Researcher: The target is a DUF3253 domain-containing protein.

Target sequence: MTRPSDEANPAPRTEAEPAPGSFDEPVRKAILTHCADAGPGKSVDPSAVARALGGNPNDVVPWRALIRRIRAEATLLQDAGEIVVLRKGKPVDIRTAKGVIRLGLPSAGTDGE

Starting binder: GLSKREREILQDIIDPFLDEMDRRLEELEDMVLSGKISVEEYRRIEKELWERKDAGQIIYDYLYN

This is the structural model for those sequences.
């Protein structure tokens, strides 16, 4: 017959943000996976991370909450030294960055291996 | 491949383009949330803007990686 009462859950994308003071694990994993897939010395567009996560399809603007969540988690990852944030190919602090930014592995601060 | 000058010129083109796509997406969000456009119109334009960003990201990756 049908699966049990999981029917109360909305679409497979997350519908709620994690509790304050905890990691946003789906977003954290997505950021790190995209950076790892790009590889050392490379970078990724945060919008690509948002599209991969998808957002809540019931929202009029599904990615608005995802963009905020991605920036929040990227800030934690930057501060922990797990990623670097880039503007025009140069490391920046995500809090002060304006315009297009990229996310990359910490080795992005060096040009070669 | 590209010369250093050609790369710099194309970087000067692609950065403002991607900045503009982000600006238009934010403006589009404001428009649908304020009721200035329908949800259907919003989704159609949003899709095109993301397609443009996706193409621009391919160029960006070539120029910066």
């Amino acid at each position: 017959m049908t699966r049990p009462s999981d029917e109360a859950n909305p679409a497979p994308r997350t519908e709620a943000e994690p509790a304050p003071g905890s990691f946003d694990e789906p977003v954290r994993k997505a950021i790190l996976t995209h950076c790892a897939d790009a590889g050392p010395g490379k970078s990724v567009d945060p919008s690509a991370v948002a599209r991969a996560l998808g957002g809540n399809p019931n929202d009029v603007v599904p990615w608005r909450a995802l963009i905020r969540r991605i920036r929040a988690e990227a800030t934690l990852l930057q501060d922990a030294g797990e990623i670097v944030v880039l503007r025009k190919g140069k490391p920046v602090d995500i809090r002060t960055a304006k315009g297009v930014i990229r996310l990359g592995l910490p080795s992005a601060g060096t040009d070669g291996e | 491949g590209l010369s250093k000058r050609e790369r710099e010129i194309l970087q000067d083109i692609i950065d403002p383009f991607l900045d503009e796509m982000d600006r238009r997406l934010e403006e589009l969000e404001d428009m649908v949330l304020s009721g200035k456009i329908s949800v259907e119109e919003y989704r159609r334009i949003e899709k095109e803007l993301w397609e443009r960003k996706d193409a621009g990201q391919i160029i960006y990756d070539y120029l910066y990686n």

Modeller: All structures and binding outcomes here are computational predictions, and none has been measured.

Researcher: How does a binder mutant with D15→E and V32→A compare with the start?

Modeller: It ranks much lower. In the starting binder's first helix, D15 rests against target K88 and V32 against target V60. The substitutions lengthen an acid and trim a hydrophobic side chain, but the mutant cannot be placed reliably, so its contacts are unknown. The starting design remains the current lead.

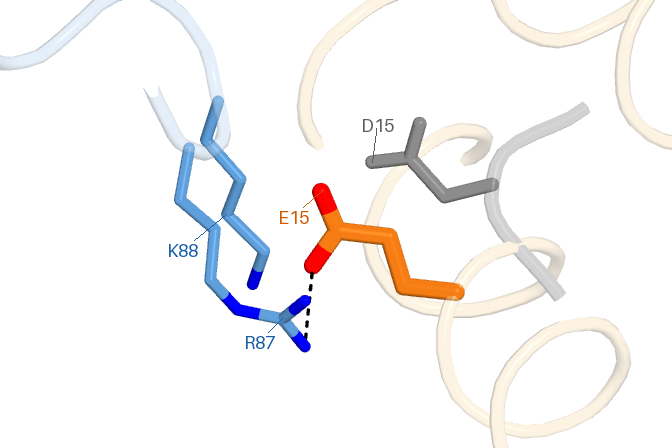
Binder D15→E near target R87 and K88, with the old side chain gray, the new one orange and target residues blue. Here and below, any dashes link polar atoms that lie close in one sampled model; the text follows the consensus of the predictions, so the two can differ.

Researcher: What about R43→M with D61→S, in the binder's second helix?

Modeller: Predicted binding is much weaker, and neither is kept. Binder R43 only grazes target D59 and V60, whereas D61 forms a salt bridge with target R102. Serine cannot supply that negative charge, which is a plausible cost, though the substitutions come together and the mutant's pose is uncertain.

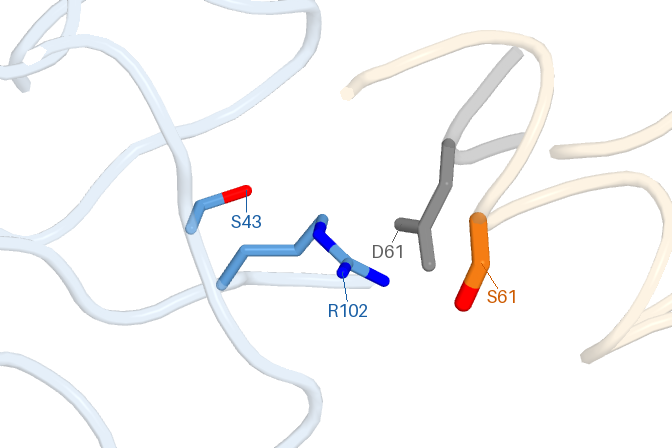
Binder D61→S with target S43 and R102.

Researcher: And Y60→W by itself?

Modeller: That ranks lower, so tyrosine stays. Binder Y60 lies against target R102, and aromatic rings often pair well with arginine's flat charged group. Tryptophan is aromatic too and may simply be too bulky here, but there is no dependable pose to confirm that.

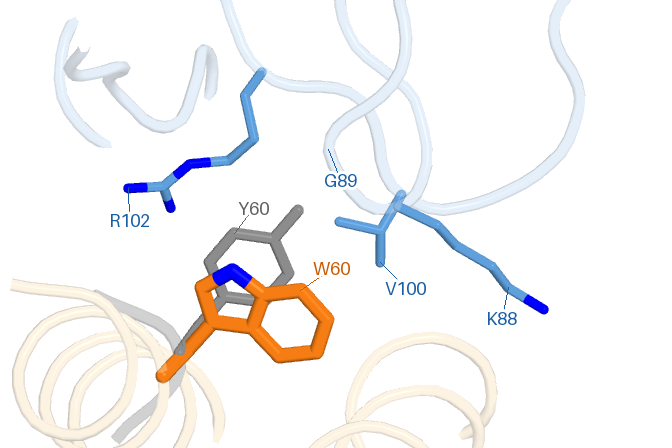
Binder Y60→W laid onto the earlier design's pose, with target K88, G89, V100 and R102.

Researcher: What does D22→Q do in the first helix?

Modeller: Predicted affinity increases greatly, and this mutant becomes the current lead. Binder D22 hardly reaches target S47 and V100, while Q22 settles against V100. A longer, uncharged side chain probably suits that hydrophobic neighbour better. Elsewhere, hydrogen bonds appear from the binder's E26 backbone to target R64, from binder Q57 to target D45, and from binder N65 to the target's S43 backbone, although binder E46 stops leaning on target W63.

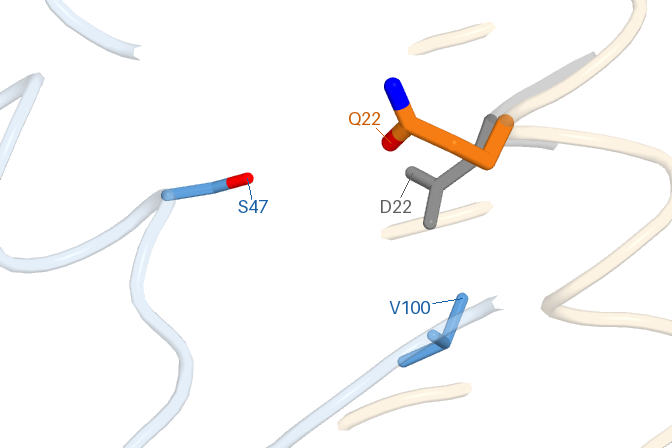
Binder D22→Q with target S47 and V100.

Researcher: With Q22 in place, how do Y64→Q and N65→Q fare at the binder's C-terminus?

Modeller: The pair ranks far lower and is dropped. Binder Y64 sits against target K88 and G89, while Q64 turns to target K42. Binder N65 hydrogen-bonds to target S43, but the longer Q65 merely brushes K42. Contacts also vanish farther away, including binder L33 against target V61, so the cost may reflect a shift of the whole binder.

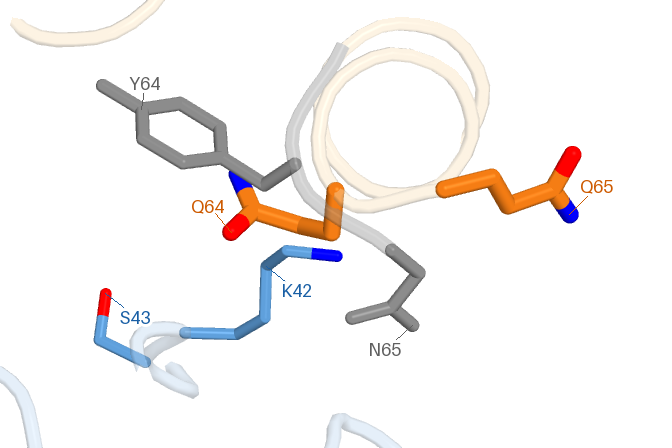
Binder Y64→Q and N65→Q with target K42 and S43, the old binder laid onto the new pose.

Researcher: What happens with D19→E in the first helix?

Modeller: Predicted affinity decreases sharply, so aspartate is retained. Binder D19 makes a salt bridge with target R87 and a hydrogen bond to the backbone of target V100. Glutamate preserves the bridge and touches V100, but loses the hydrogen bond, and binder Y64 also leaves target G89. Charge alone seems insufficient: the shorter acid apparently holds its carboxylate where it can reach both partners.

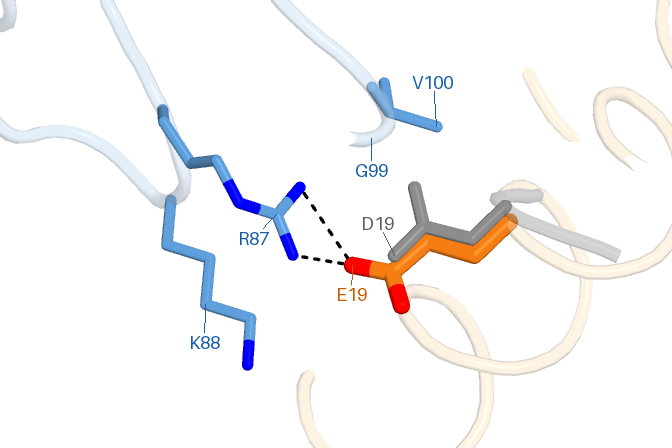
Binder D19→E with target R87, K88, G99 and V100.

Researcher: How does the mutant with Y60→N and N65→Y do?

Modeller: Its predicted binding is much weaker, leaving the current lead in place. The small N60 scarcely reaches target R102, where the binder's tyrosine ring used to rest. At the binder's tip, Y65 lies against target K42, S43 and G89 and bonds to K42 through its backbone, but gives up asparagine's hydrogen bonding to S43. Either substitution could account for the drop.

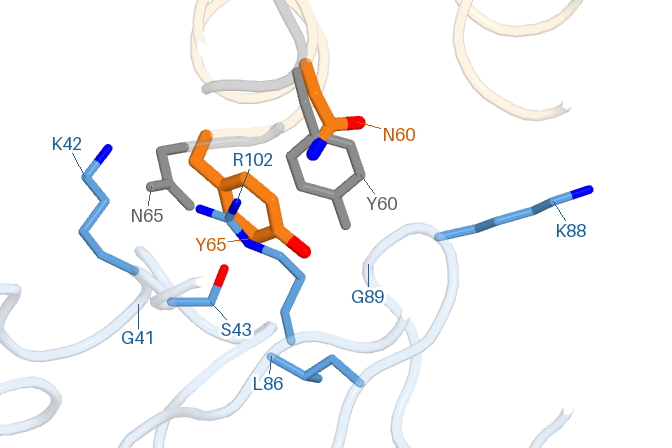
Binder N65→Y and Y60→N with target K42, S43, G89, R102 and their neighbours.

Researcher: And E29→A with K53→L, one in each helix?

Modeller: This mutant ranks higher, and both substitutions join the current lead. Binder E29 touches target V61 and forms a salt bridge with target R64. Alanine gives up the bridge but nestles against V61 and target W63, which also gains packing from binder L25 and a hydrogen bond from binder Y42. Binder K53 hydrogen-bonds to target S47, which leucine only skims. The small alanine may let the helices close around W63, though its share of the gain is not isolated.

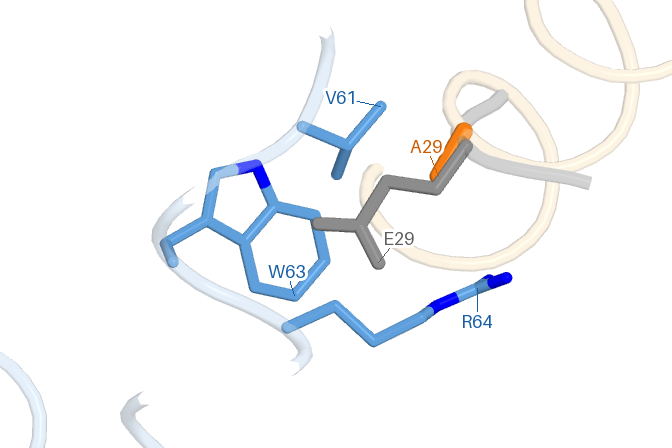
Binder E29→A with target V61, W63 and R64.

Researcher: What comes of D19→Q together with A29→D?

Modeller: Predicted affinity decreases, and neither carries forward. Binder Q19 touches target G99 but lacks aspartate's links to target R87 and the V100 backbone. Binder D29 still meets target V61 but leaves target W63, as do binder L25 and Y42. A carboxylate may be unwelcome beside that ring. A new salt bridge from binder D15 to R87 apparently does not compensate.

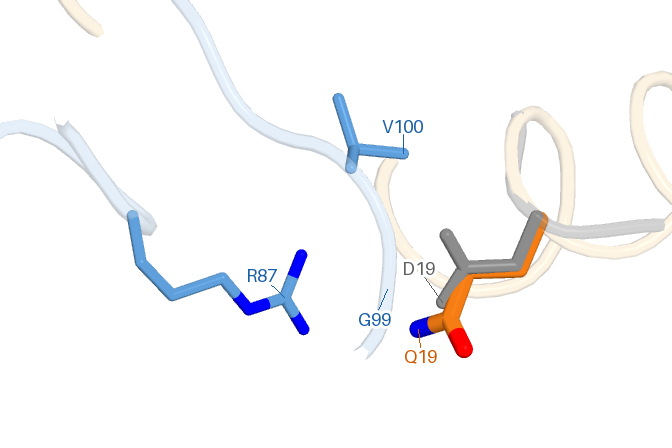
Binder D19→Q with target R87, G99 and V100, the old binder laid onto the new pose.

Researcher: How about D19→G and L33→P?

Modeller: They rank far below the current lead and are discarded. Glycine at binder position 19 has no side chain to pair with target R87 or bond to the target's V100 backbone. Binder L33 rests on target V61, whereas proline makes no lasting contact. Both new residues also tend to destabilize helices, so the first helix itself may suffer.

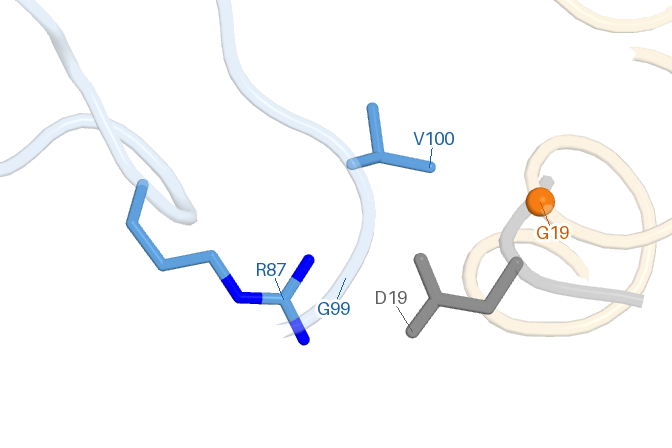
Binder D19→G with target R87, G99 and V100.

Researcher: What is the result for D15→Y with Q57→H?

Modeller: Predicted binding is stronger, making this the current lead. Binder D15 only leans on target K88, but Y15 spreads across target R87, K88 and V100 and hydrogen-bonds to the backbones of K88 and V100. Binder Q22 also gains a bond to the target's G99 backbone. In the second helix, H57 keeps glutamine's hydrogen bonds to target D45 and R102. The contacts point toward tyrosine, which combines a broad ring with a polar tip, but neither substitution appears alone.

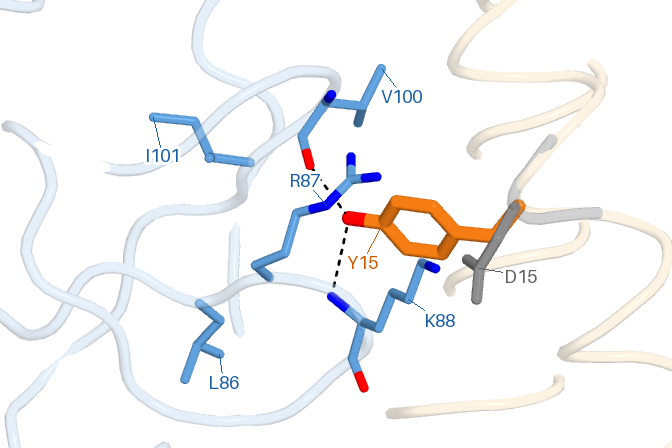
Binder D15→Y with target L86, R87, K88, V100 and I101.

Researcher: Where does V39→I rank?

Modeller: About level with the current lead, which keeps valine. Either side chain, early in the binder's second helix, rests against target V60. The extra carbon finds no new partner, suggesting that valine already supplies the hydrophobic contact available there.

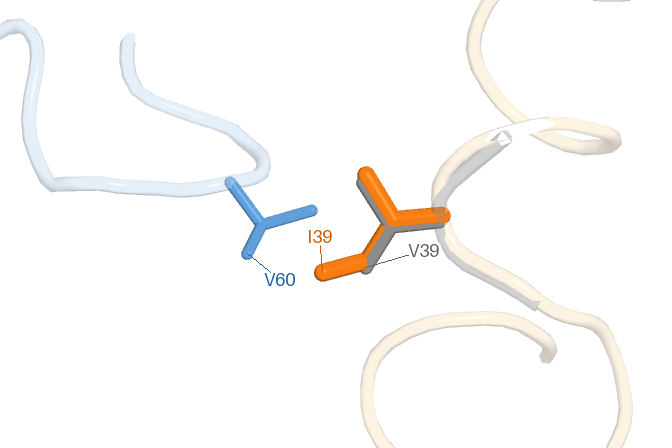
Binder V39→I with target V60.

Researcher: And H57→R combined with Y60→Q?

Modeller: There is a large decrease in predicted affinity, so both are set aside. Binder R57 still touches target D45 but loses histidine's hydrogen bonds to D45 and target R102. Arginine may be too long there, or uncomfortable near another positive charge. Binder Q60 stays against R102 and hydrogen-bonds to it, but offers no ring. Binder Y15 and Q22 also lose their bonds to the target backbone at V100 and G99, so several changes could contribute.

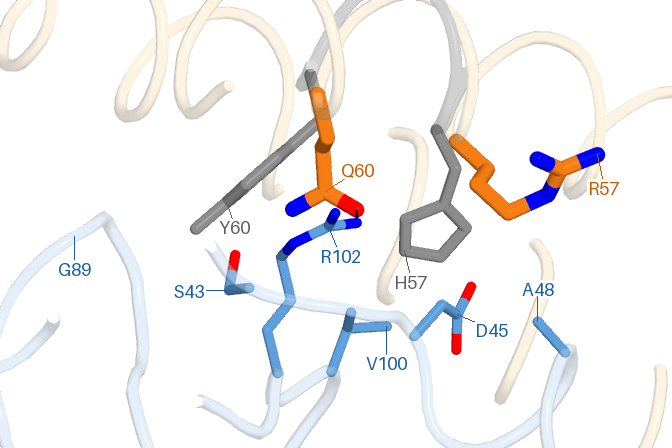
Binder H57→R and Y60→Q with target D45, V100, R102 and their neighbours.

Researcher: What do Y42→F and Y64→V do in the second helix?

Modeller: Predicted binding is essentially unchanged, and the current lead keeps its tyrosines. Binder F42 still covers target V60 and V61 but has no hydroxyl to bond with target W63. Binder V64 loses tyrosine's contact with target K88 and G89. Those interactions may be dispensable, or offset as binder H57 settles against target R102 and binder Y60 bonds to the G89 backbone.

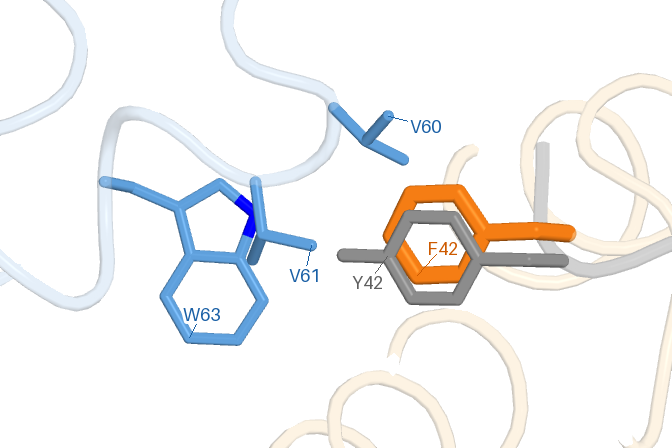
Binder Y42→F with target V60, V61 and W63.

Researcher: How does R43→L compare?

Modeller: It ranks about the same and is not adopted. In the current lead, binder R43 hydrogen-bonds to the backbone of target V60, while leucine has no consistent contact with the target. That bond therefore seems to add little.

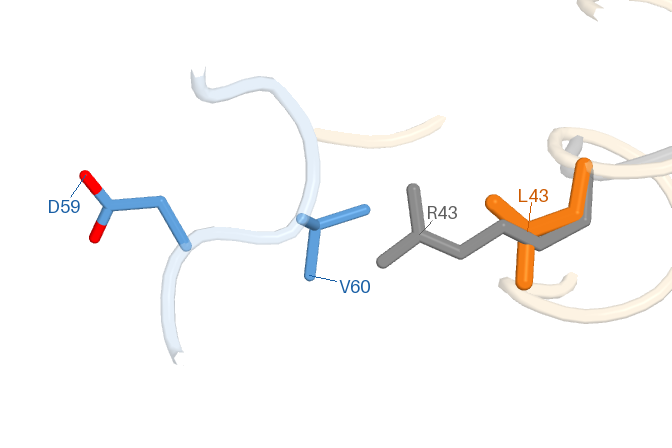
Binder R43→L with target D59 and V60.

Researcher: What about D19→E paired with E46→D?

Modeller: Predicted binding is weaker, so the current lead stands. Binder E19 again holds target R87 but loses the hydrogen bond to the target's V100 backbone. In the second helix, shortening E46 moves its hydrogen bond from target W63 to target N58, and binder L25 and E26 come away from W63. The result fits that of D19→E alone, leaving the effect of E46→D unclear.

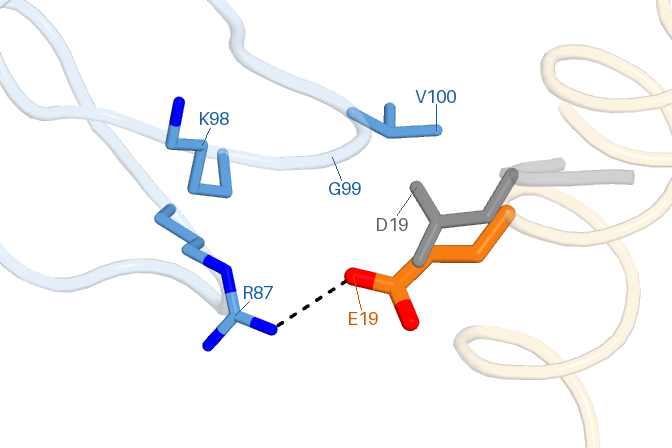
Binder D19→E with target R87, K98, G99 and V100.

Researcher: Which design ranks highest overall?

Modeller: The one carrying D15→Y, D22→Q, E29→A, K53→L and Q57→H. It ranks far above the start, and its interface is predicted with confidence.

Final binder: GLSKREREILQDIIYPFLDEMQRRLEELADMVLSGKISVEEYRRIEKELWERLDAGHIIYDYLYN

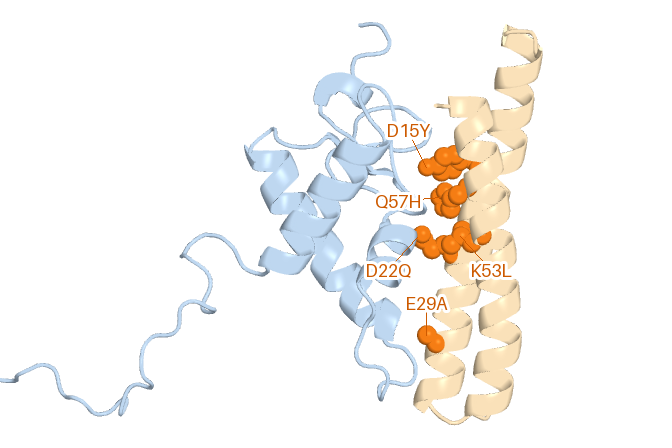
The whole final complex, with the target pale blue, the binder pale orange and side chains that differ from the start as orange spheres.

Researcher: So what does this target want from a binder?

Modeller: Facing target R87, K88, G99 and V100, the predictions favor tyrosine at binder position 15, aspartate at 19 and neutral glutamine at 22, combining packing, a salt bridge and hydrogen bonds to the target's backbone. The evidence is clearest for 19 and 22, where single substitutions isolate the effect.

Around target V60, V61 and W63, they favor a small alanine at binder position 29 among the hydrophobic L25, V32, L33 and V39, with an aromatic ring at 42. Along the second helix, the top design offers hydrogen-bonding H57 to target D45 and R102, and sets Y60 against R102. Binder acids E26 and D30 pair with target R64, D54 with target R51, and D61 with R102.

The predictions argue against lengthening or neutralizing binder D19 and against replacing Y60. Proline at 33, aspartate at 29, arginine at 57, serine at 61 and larger residues at 65 also look unfavorable, though each appears only alongside another substitution. Binder positions 39, 42, 43 and 64 tolerate some change, with no predicted gain.